The target is a PepSY domain-containing protein from Pseudomonadota, and the sequence shown may be a single domain of it.

Target sequence: MISIFILGLAGCETPDAGGGRKVVASGKEDVDLNAVPAEVIALVRASQPELNVSEAEYETRDGNEYYDVGGTMPDGSELELDITRIDGVWTVVETQRDIEMASTPDAVAQALQSKVAGWSPDRIIESDQGDGVVIYEFFGKDGAGEDTKIEVKYEGGQAEVLVDEWLH

The site is formed mostly of strands, where the acidic Glu55, Glu57, Glu78, Glu80 and Glu137 accompany the hydrophobic Ile125 and Phe139 and the basic Arg123 and Lys149. Loops around Gly20 and Glu100 also contribute. The binder is an 88-residue minibinder.

Starting sequence: SSSDKFDFHGGRGWFFLLRFAQRKDSGLDKIPGLEELEERDLEFPALRAVDEARENPGMTKDELKEAFLRLVRERAAERRAAAEAAAA

Predicted complex (target, then binder):
Amino acid sequence: MISIFILGLAGCETPDAGGGRKVVASGKEDVDLNAVPAEVIALVRASQPELNVSEAEYETRDGNEYYDVGGTMPDGSELELDITRIDGVWTVVETQRDIEMASTPDAVAQALQSKVAGWSPDRIIESDQGDGVVIYEFFGKDGAGEDTKIEVKYEGGQAEVLVDEWLH
Amino acid sequence: SSSDKFDFHGGRGWFFLLRFAQRKDSGLDKIPGLEELEERDLEFPALRAVDEARENPGMTKDELKEAFLRLVRERAAERRAAAEAAAA
Repeated sequence: MISIFILGLAGCETPDAGGGRKVVASGKEDVDLNAVPAEVIALVRASQPELNVSEAEYETRDGNEYYDVGGTMPDGSELELDITRIDGVWTVVETQRDIEMASTPDAVAQALQSKVAGWSPDRIIESDQGDGVVIYEFFGKDGAGEDTKIEVKYEGGQAEVLVDEWLH
Repeated sequence: SSSDKFDFHGGRGWFFLLRFAQRKDSGLDKIPGLEELEERDLEFPALRAVDEARENPGMTKDELKEAFLRLVRERAAERRAAAEAAAA
């Protein structure tokens, strides 16, 4: 799964006003972990051997089947893998994890500081896209107390603050 | 037993809430003003609901979901009120 925040699930007519996508409740459904295909579970275990898997969800999106498998890492952080079948092969297409600022690459932290010097985010999500791109999402409040989200793309050792939200 | 208690390692439940928001049974489709919201308008309520859970470690999964929905509802009401004021 592309990040659940970036999904364009329905063909919705969007008036402009915020420039963003309309929120739509999707057809996602809980699945028992025992009902998740063995190949998907094996892929999760191979990808994240320390993950304590606790939940899974299933959906169909644009004709593709997705399993969203989530749980907790030993340090208490949450992690979620999005898995879909590409040419018949189950593939991790996104991994998201809560992180601390100290875990961000130096280039990402510096790009953020150059954009918003002195800003202290409340939450940081690392979103590995599975193809060499990692998106860092920073959530916090600006100087006026308004909720502010900033995204930084990290690829090939280089960081870029994104003007538009990351889509996939 | 406290089997209904929310059992977050490290108090992190943001992904749990955002997965919940995508489910058919979330109740999001019943929130007045949902059409005014963008995806970030779910992300921040989820963040704030998790903050509430950290301050109240006895919070159940259902209580966390309700805190999230309350915060989304508040945000939708703010967006609608701002739209109405601009139209006046």

Nothing here has been assayed: all structures and effects on binding are model predictions. Mutations always refer to the binder, and each candidate is built on and compared with the current lead, initially the starting design.

The first candidate, p.Phe15Met, alters a residue in the binder's first helix that lies against target Glu78, Gln96, Arg97 and Ile125 and makes a backbone hydrogen bond to Glu78. In this variant, predicted recognition of the target is improved, and it becomes the current lead. Methionine keeps the same contacts, and its flexible chain may fit them more easily than a rigid ring. Elsewhere, binder Arg40 gains a salt bridge to target Glu165, while binder Arg48 loses those to Asp122 and Asp147.

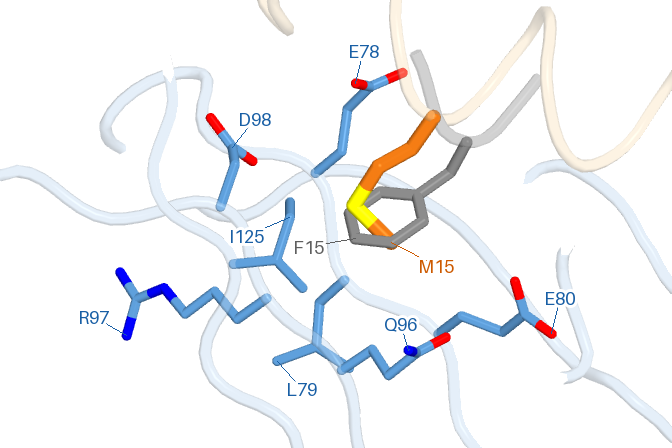
Position 15 in p.Phe15Met near Glu78, Gln96, Arg97 and Ile125, with the old side chain gray, the new one orange and target residues blue. Each close-up shows one of several predicted models, with close polar atoms joined by dashes; the description keeps to bonds found in a majority of the models.

The mutation p.Leu37Val shortens a loop residue whose backbone pairs with that of target Val23. The predicted effect on affinity is strongly detrimental. Valine retains the hydrogen bond and even packs against Val23, although binder Glu36 loses its backbone bond to target Lys22. The contacts hardly explain so large a loss; branching near the backbone may strain the loop.

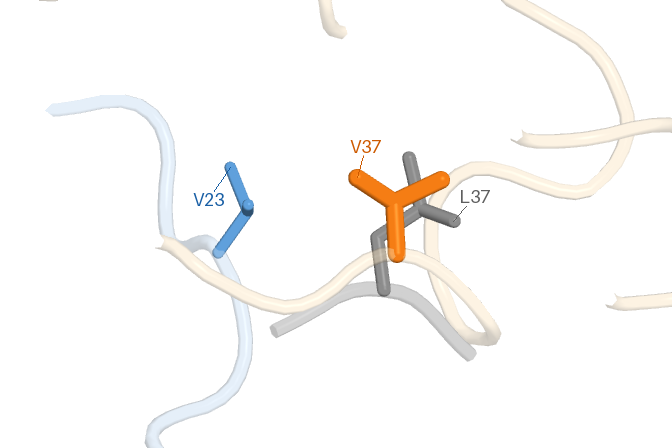
The p.Leu37Val mutation beside target Val23.

In p.Met15Ile/p.Gln22Arg, the new methionine is replaced along with a first-helix glutamine that touches target Ile6 and hydrogen-bonds to Ser26 and Lys28. The pair appears detrimental to modelled binding. Isoleucine preserves the methionine's contacts and adds Glu80, whereas arginine reaches Phe5 and Val24 but gives up the bonds to Lys28. Those bonds may matter, though neither mutation is isolated.

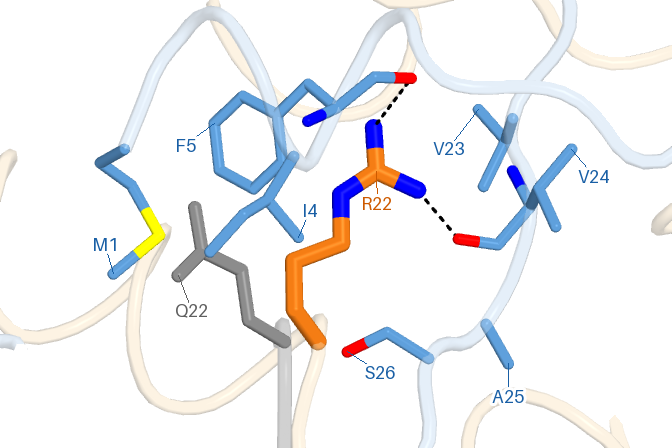
The p.Gln22Arg mutation among target Phe5, Val24 and Ser26.

The candidate p.Met15Asn/p.Glu38Thr changes Met15 together with a loop glutamate that contacts target Gly20 and Arg21 and hydrogen-bonds to the Gly20 backbone. Predicted recognition is much poorer than in the current lead. The binder shifts, asparagine only grazes Glu80, and threonine keeps the packing without the hydrogen bond. A short polar side chain probably cannot fill the space at position 15, but the threonine may share responsibility.

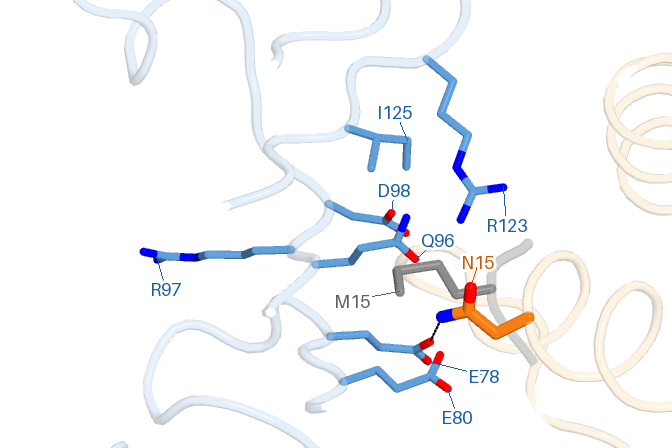
The p.Met15Asn mutation near target Glu78, Glu80, Gln96 and Ile125.

With p.Arg12Lys/p.Gln22Val, Gln22 is exchanged alongside a loop arginine that forms salt bridges to target Asp98 and Glu100. The expected effect on affinity is detrimental. Lysine makes only marginal contact, and valine packs against Ile4 and Lys28 without the glutamine's hydrogen bonds. Either loss could be the cause; retaining a positive charge does not here retain the salt bridges.

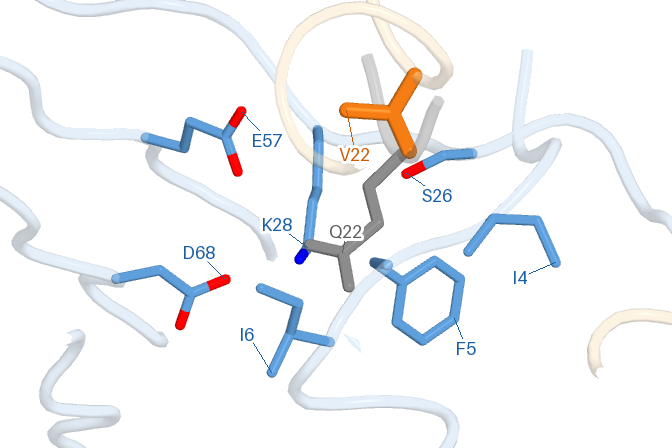
The p.Gln22Val mutation near target Ile4, Ser26 and Lys28.

The single mutation p.Gln22Tyr replaces the same glutamine, with its bonds to target Ser26 and Lys28. It appears essentially inconsequential for predicted binding, and the current lead is kept. Tyrosine preserves the backbone hydrogen bonds to both residues, which suggests that these matter more than the glutamine side chain.

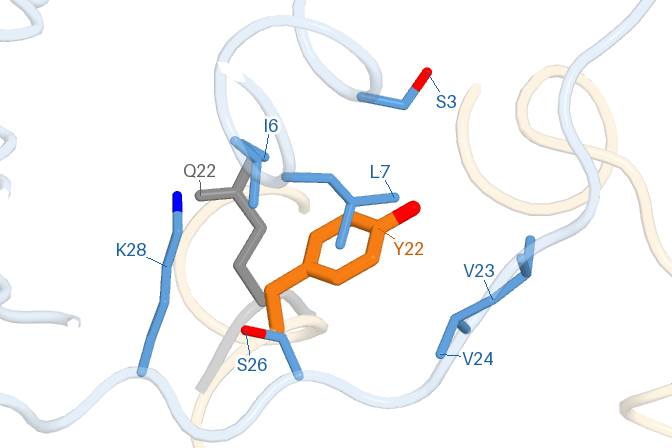
The p.Gln22Tyr mutation near target Ile6, Ser26 and Lys28.

In p.Arg19Ile, the residue replaced is a first-helix arginine that bridges to target Glu55 and Glu80 and rests against Glu57. Modelled recognition is poorer than in the current lead. Isoleucine still touches Glu57 and Glu80 but cannot form salt bridges, so this acidic cluster probably calls for charge as well as bulk.

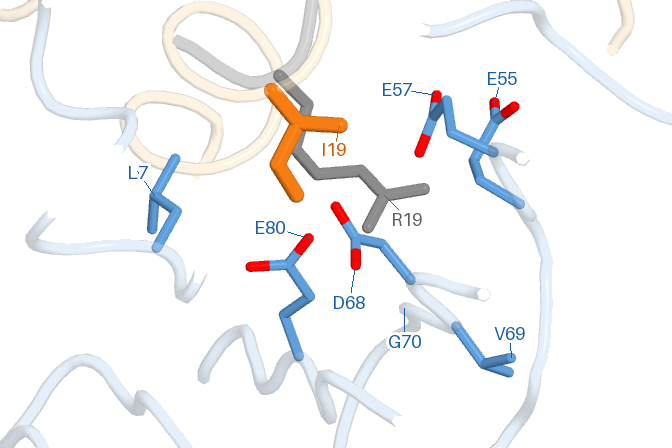
The p.Arg19Ile mutation facing target Glu55, Glu57 and Glu80.

The candidate p.Gly11Arg/p.Trp14Phe alters a loop glycine that scarcely reaches target Glu78 and a first-helix tryptophan lying on Arg123, Ile125 and Phe139. The predicted effect on affinity is beneficial, and both mutations enter the current lead. Arg11 forms a salt bridge with target Glu100 and a hydrogen bond to the Asp98 backbone. Phe14 keeps the tryptophan's packing and adds a backbone bond to Glu78. Better charge pairing and a closer fit are both plausible, and their shares cannot be separated.

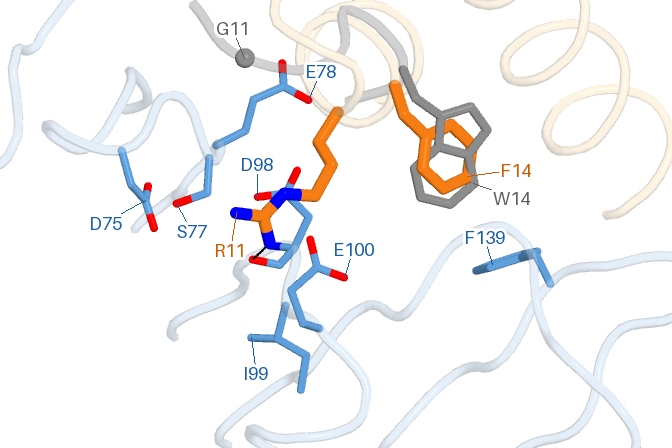
The p.Gly11Arg/p.Trp14Phe mutations with target Glu78, Asp98, Glu100 and Phe139.

The mutation p.Leu18Phe enlarges a first-helix residue that touched target Ile4 and Phe5 in the starting design but has no persistent contact in the current lead. It appears detrimental to predicted binding. Phenylalanine finds no stable partner either, so the contacts leave the result unexplained.

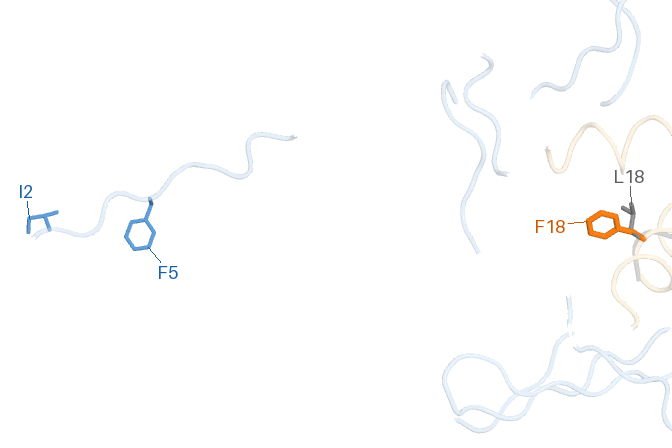
The p.Leu18Phe mutation with target Ile2 and Phe5.

In p.Phe14Leu/p.Glu35Asn, the ring on target Arg123, Ile125 and Phe139 is replaced, as is a loop glutamate that brushes Lys22. Predicted recognition is about equal to that of the current lead, which stays in place. Leucine holds Arg123 and Ile125 but loses Phe139 and the Glu78 bond, while asparagine has no lasting contact. Position 14 thus seems able to do without an aromatic ring, at least in this pairing.

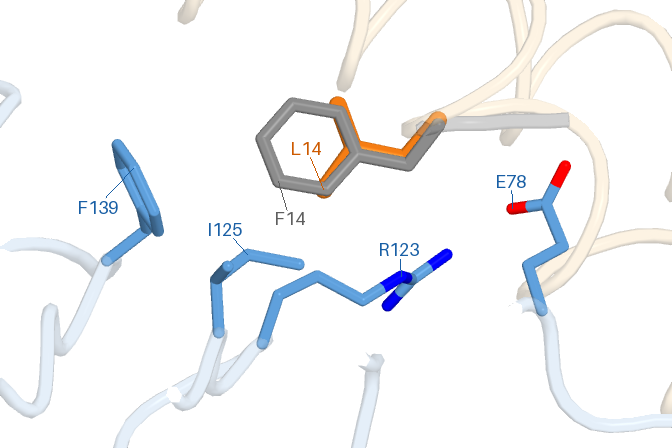
The p.Phe14Leu mutation near target Arg123, Ile125 and Phe139.

The candidate p.Phe14Tyr/p.Glu43Asp adds a hydroxyl to that ring and shortens a second-helix glutamate that lies on target Phe139 and bridges to Lys149. The expected effect on affinity is strongly detrimental. No reliable binding arrangement emerges, so new contacts cannot be assigned. The hydroxyl may be poorly accommodated, or aspartate may fall short of Lys149.

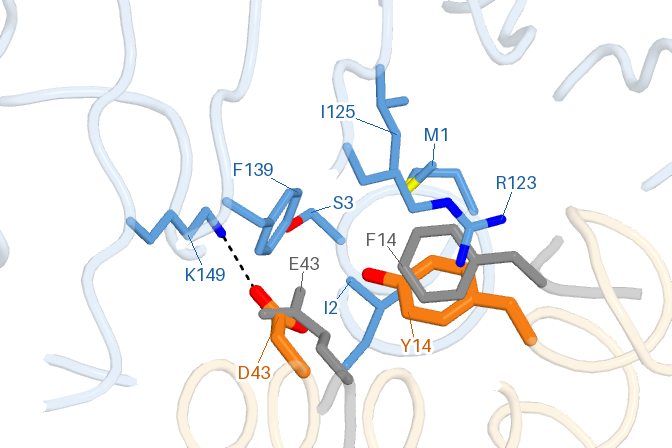
The p.Phe14Tyr/p.Glu43Asp mutations with target Arg123, Ile125, Phe139 and Lys149.

The mutation p.Leu18Arg places a charge where leucine makes no consistent target contact. It appears beneficial to modelled binding and is carried forward in the current lead. Arginine forms a salt bridge with target Glu137. Its length and charge probably engage a partner that neither leucine nor phenylalanine could use.

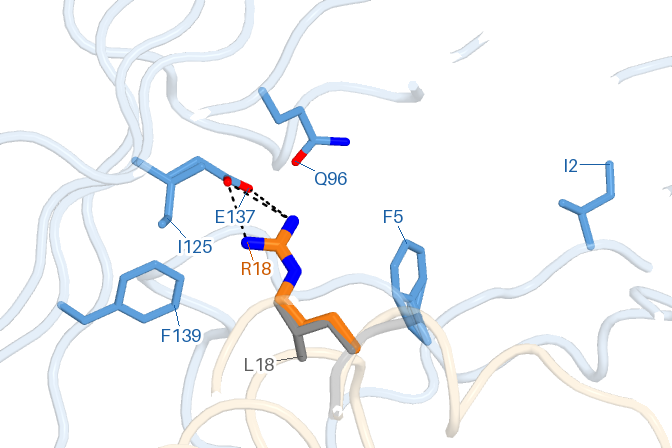
The p.Leu18Arg mutation near target Gln96, Glu137 and Phe139.

In p.Phe14Asp, a carboxylate replaces the ring packed against target Arg123, Ile125 and Phe139. Predicted recognition is far poorer than in the current lead, and the binder has no dependable placement. Despite the nearby Arg123, burying a short, charged side chain against this largely hydrophobic patch is likely to be costly.

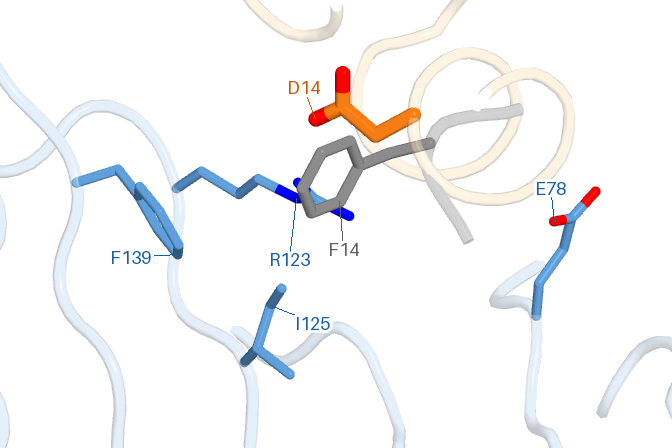
The p.Phe14Asp mutation with target Glu78, Arg123, Ile125 and Phe139.

The candidate p.Arg23Ala/p.Arg75Gln replaces a loop arginine that contacts target Glu57 and bridges to Asp30, and a third-helix arginine that bridges to Asp147. The predicted effect on affinity is detrimental. Alanine only skims Ser26 and Lys28, glutamine has no regular partner, and the backbone pairings of binder Gln22 and Leu37 with target Lys28 and Val23 disappear. The salt bridges may help hold the edges of the interface, though their separate contributions are unknown.

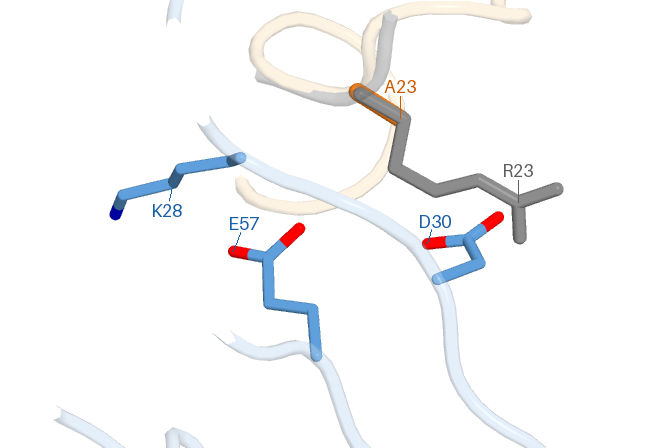
The p.Arg23Ala mutation near target Lys28, Asp30 and Glu57.

The mutation p.Phe14Met puts a flexible hydrophobic chain in place of the ring on target Arg123, Ile125 and Phe139. It appears strongly detrimental to predicted binding. Methionine keeps Ile125, Phe139 and the Glu78 bond but loses Arg123. Binder Arg11 also loses its bridge to Glu100, and Arg12 its contacts with Gly76. Since tryptophan, phenylalanine and leucine all touch Arg123, that contact may help position the preceding binder loop.

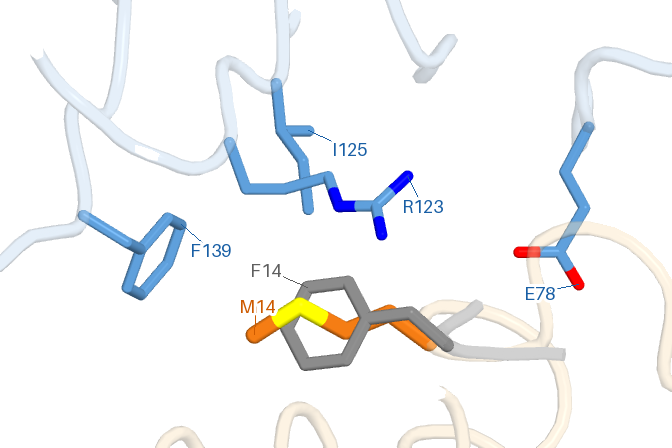
The p.Phe14Met mutation among target Glu78, Arg123, Ile125 and Phe139.

In p.Glu43Arg, the charge is reversed at a residue that bridges to target Lys149 and packs on Phe139 but also lies near the acidic Glu137 and Glu165. Modelled recognition is much poorer than in the current lead. Arginine retains only Phe139, and the backbone pairings with target Val23 and Lys28 are lost. The Lys149 salt bridge probably outweighs any repulsion from the neighboring acids.

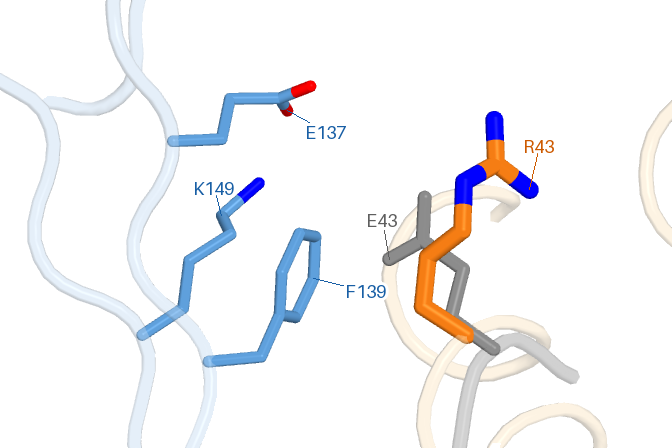
The p.Glu43Arg mutation near target Glu137, Phe139 and Lys149.

The mutation p.Glu36Asp shortens a loop residue in faint contact with target Lys22. No appreciable effect on affinity is expected, and it is not adopted. Aspartate makes a backbone hydrogen bond to Lys22, but this peripheral contact seems to add little.

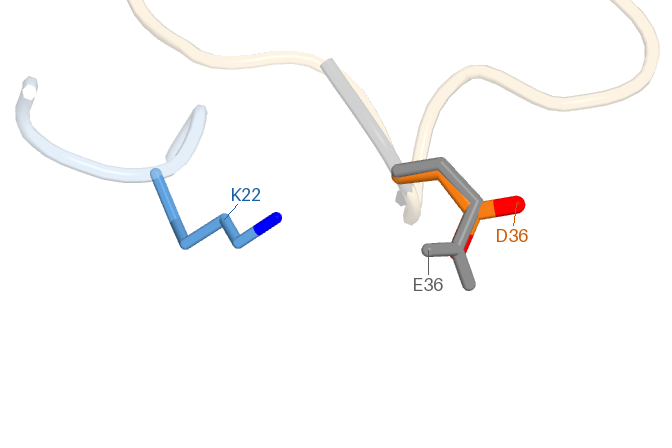
The p.Glu36Asp mutation beside target Lys22.

The best design overall is p.Gly11Arg/p.Trp14Phe/p.Phe15Met/p.Leu18Arg. It is predicted to bind far better than the starting design, with a confidently modelled interface.

Final sequence: SSSDKFDFHGRRGFMFLRRFAQRKDSGLDKIPGLEELEERDLEFPALRAVDEARENPGMTKDELKEAFLRLVRERAAERRAAAEAAAA

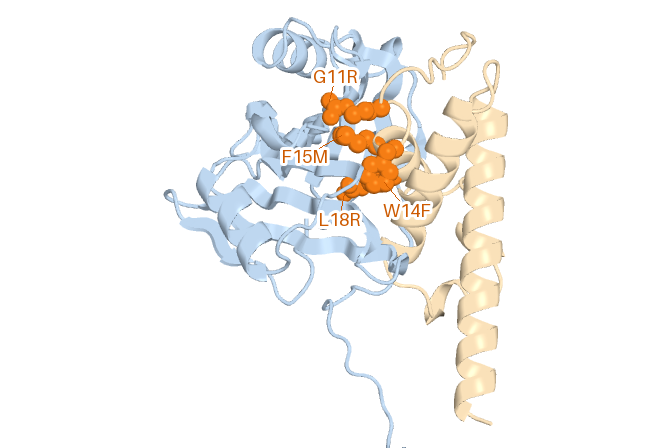
The final complex, with the target pale blue, the binder pale orange and side chains that differ from the start as orange spheres.

For this target, the predictions favor a hydrophobic center at binder positions 14 and 15. Position 14 suits phenylalanine, and apparently tolerates leucine, against target Arg123 and Ile125. Position 15 suits methionine, lying across Glu78, Gln96, Arg97 and Ile125. Around this center, they favor arginines facing target acids: position 18 toward Glu137 and position 19 toward Glu55, Glu57 and Glu80. Paired mutations give less direct support for arginines at 11 and 12, near Asp98 and Glu100, and at 23 and 75, opposite Asp30 and Asp147. Position 43 is best left as a glutamate facing Lys149, and position 37 as a leucine whose backbone pairs with Val23. Position 22 accepts glutamine or tyrosine, both of which keep the backbone bonds to Ser26 and Lys28.

The predictions disfavor aspartate or methionine at 14, phenylalanine at 18, isoleucine at 19, valine at 37 and arginine at 43. Tyrosine at 14, asparagine at 15 and aspartate at 43 also warrant caution, although each was seen only alongside another mutation.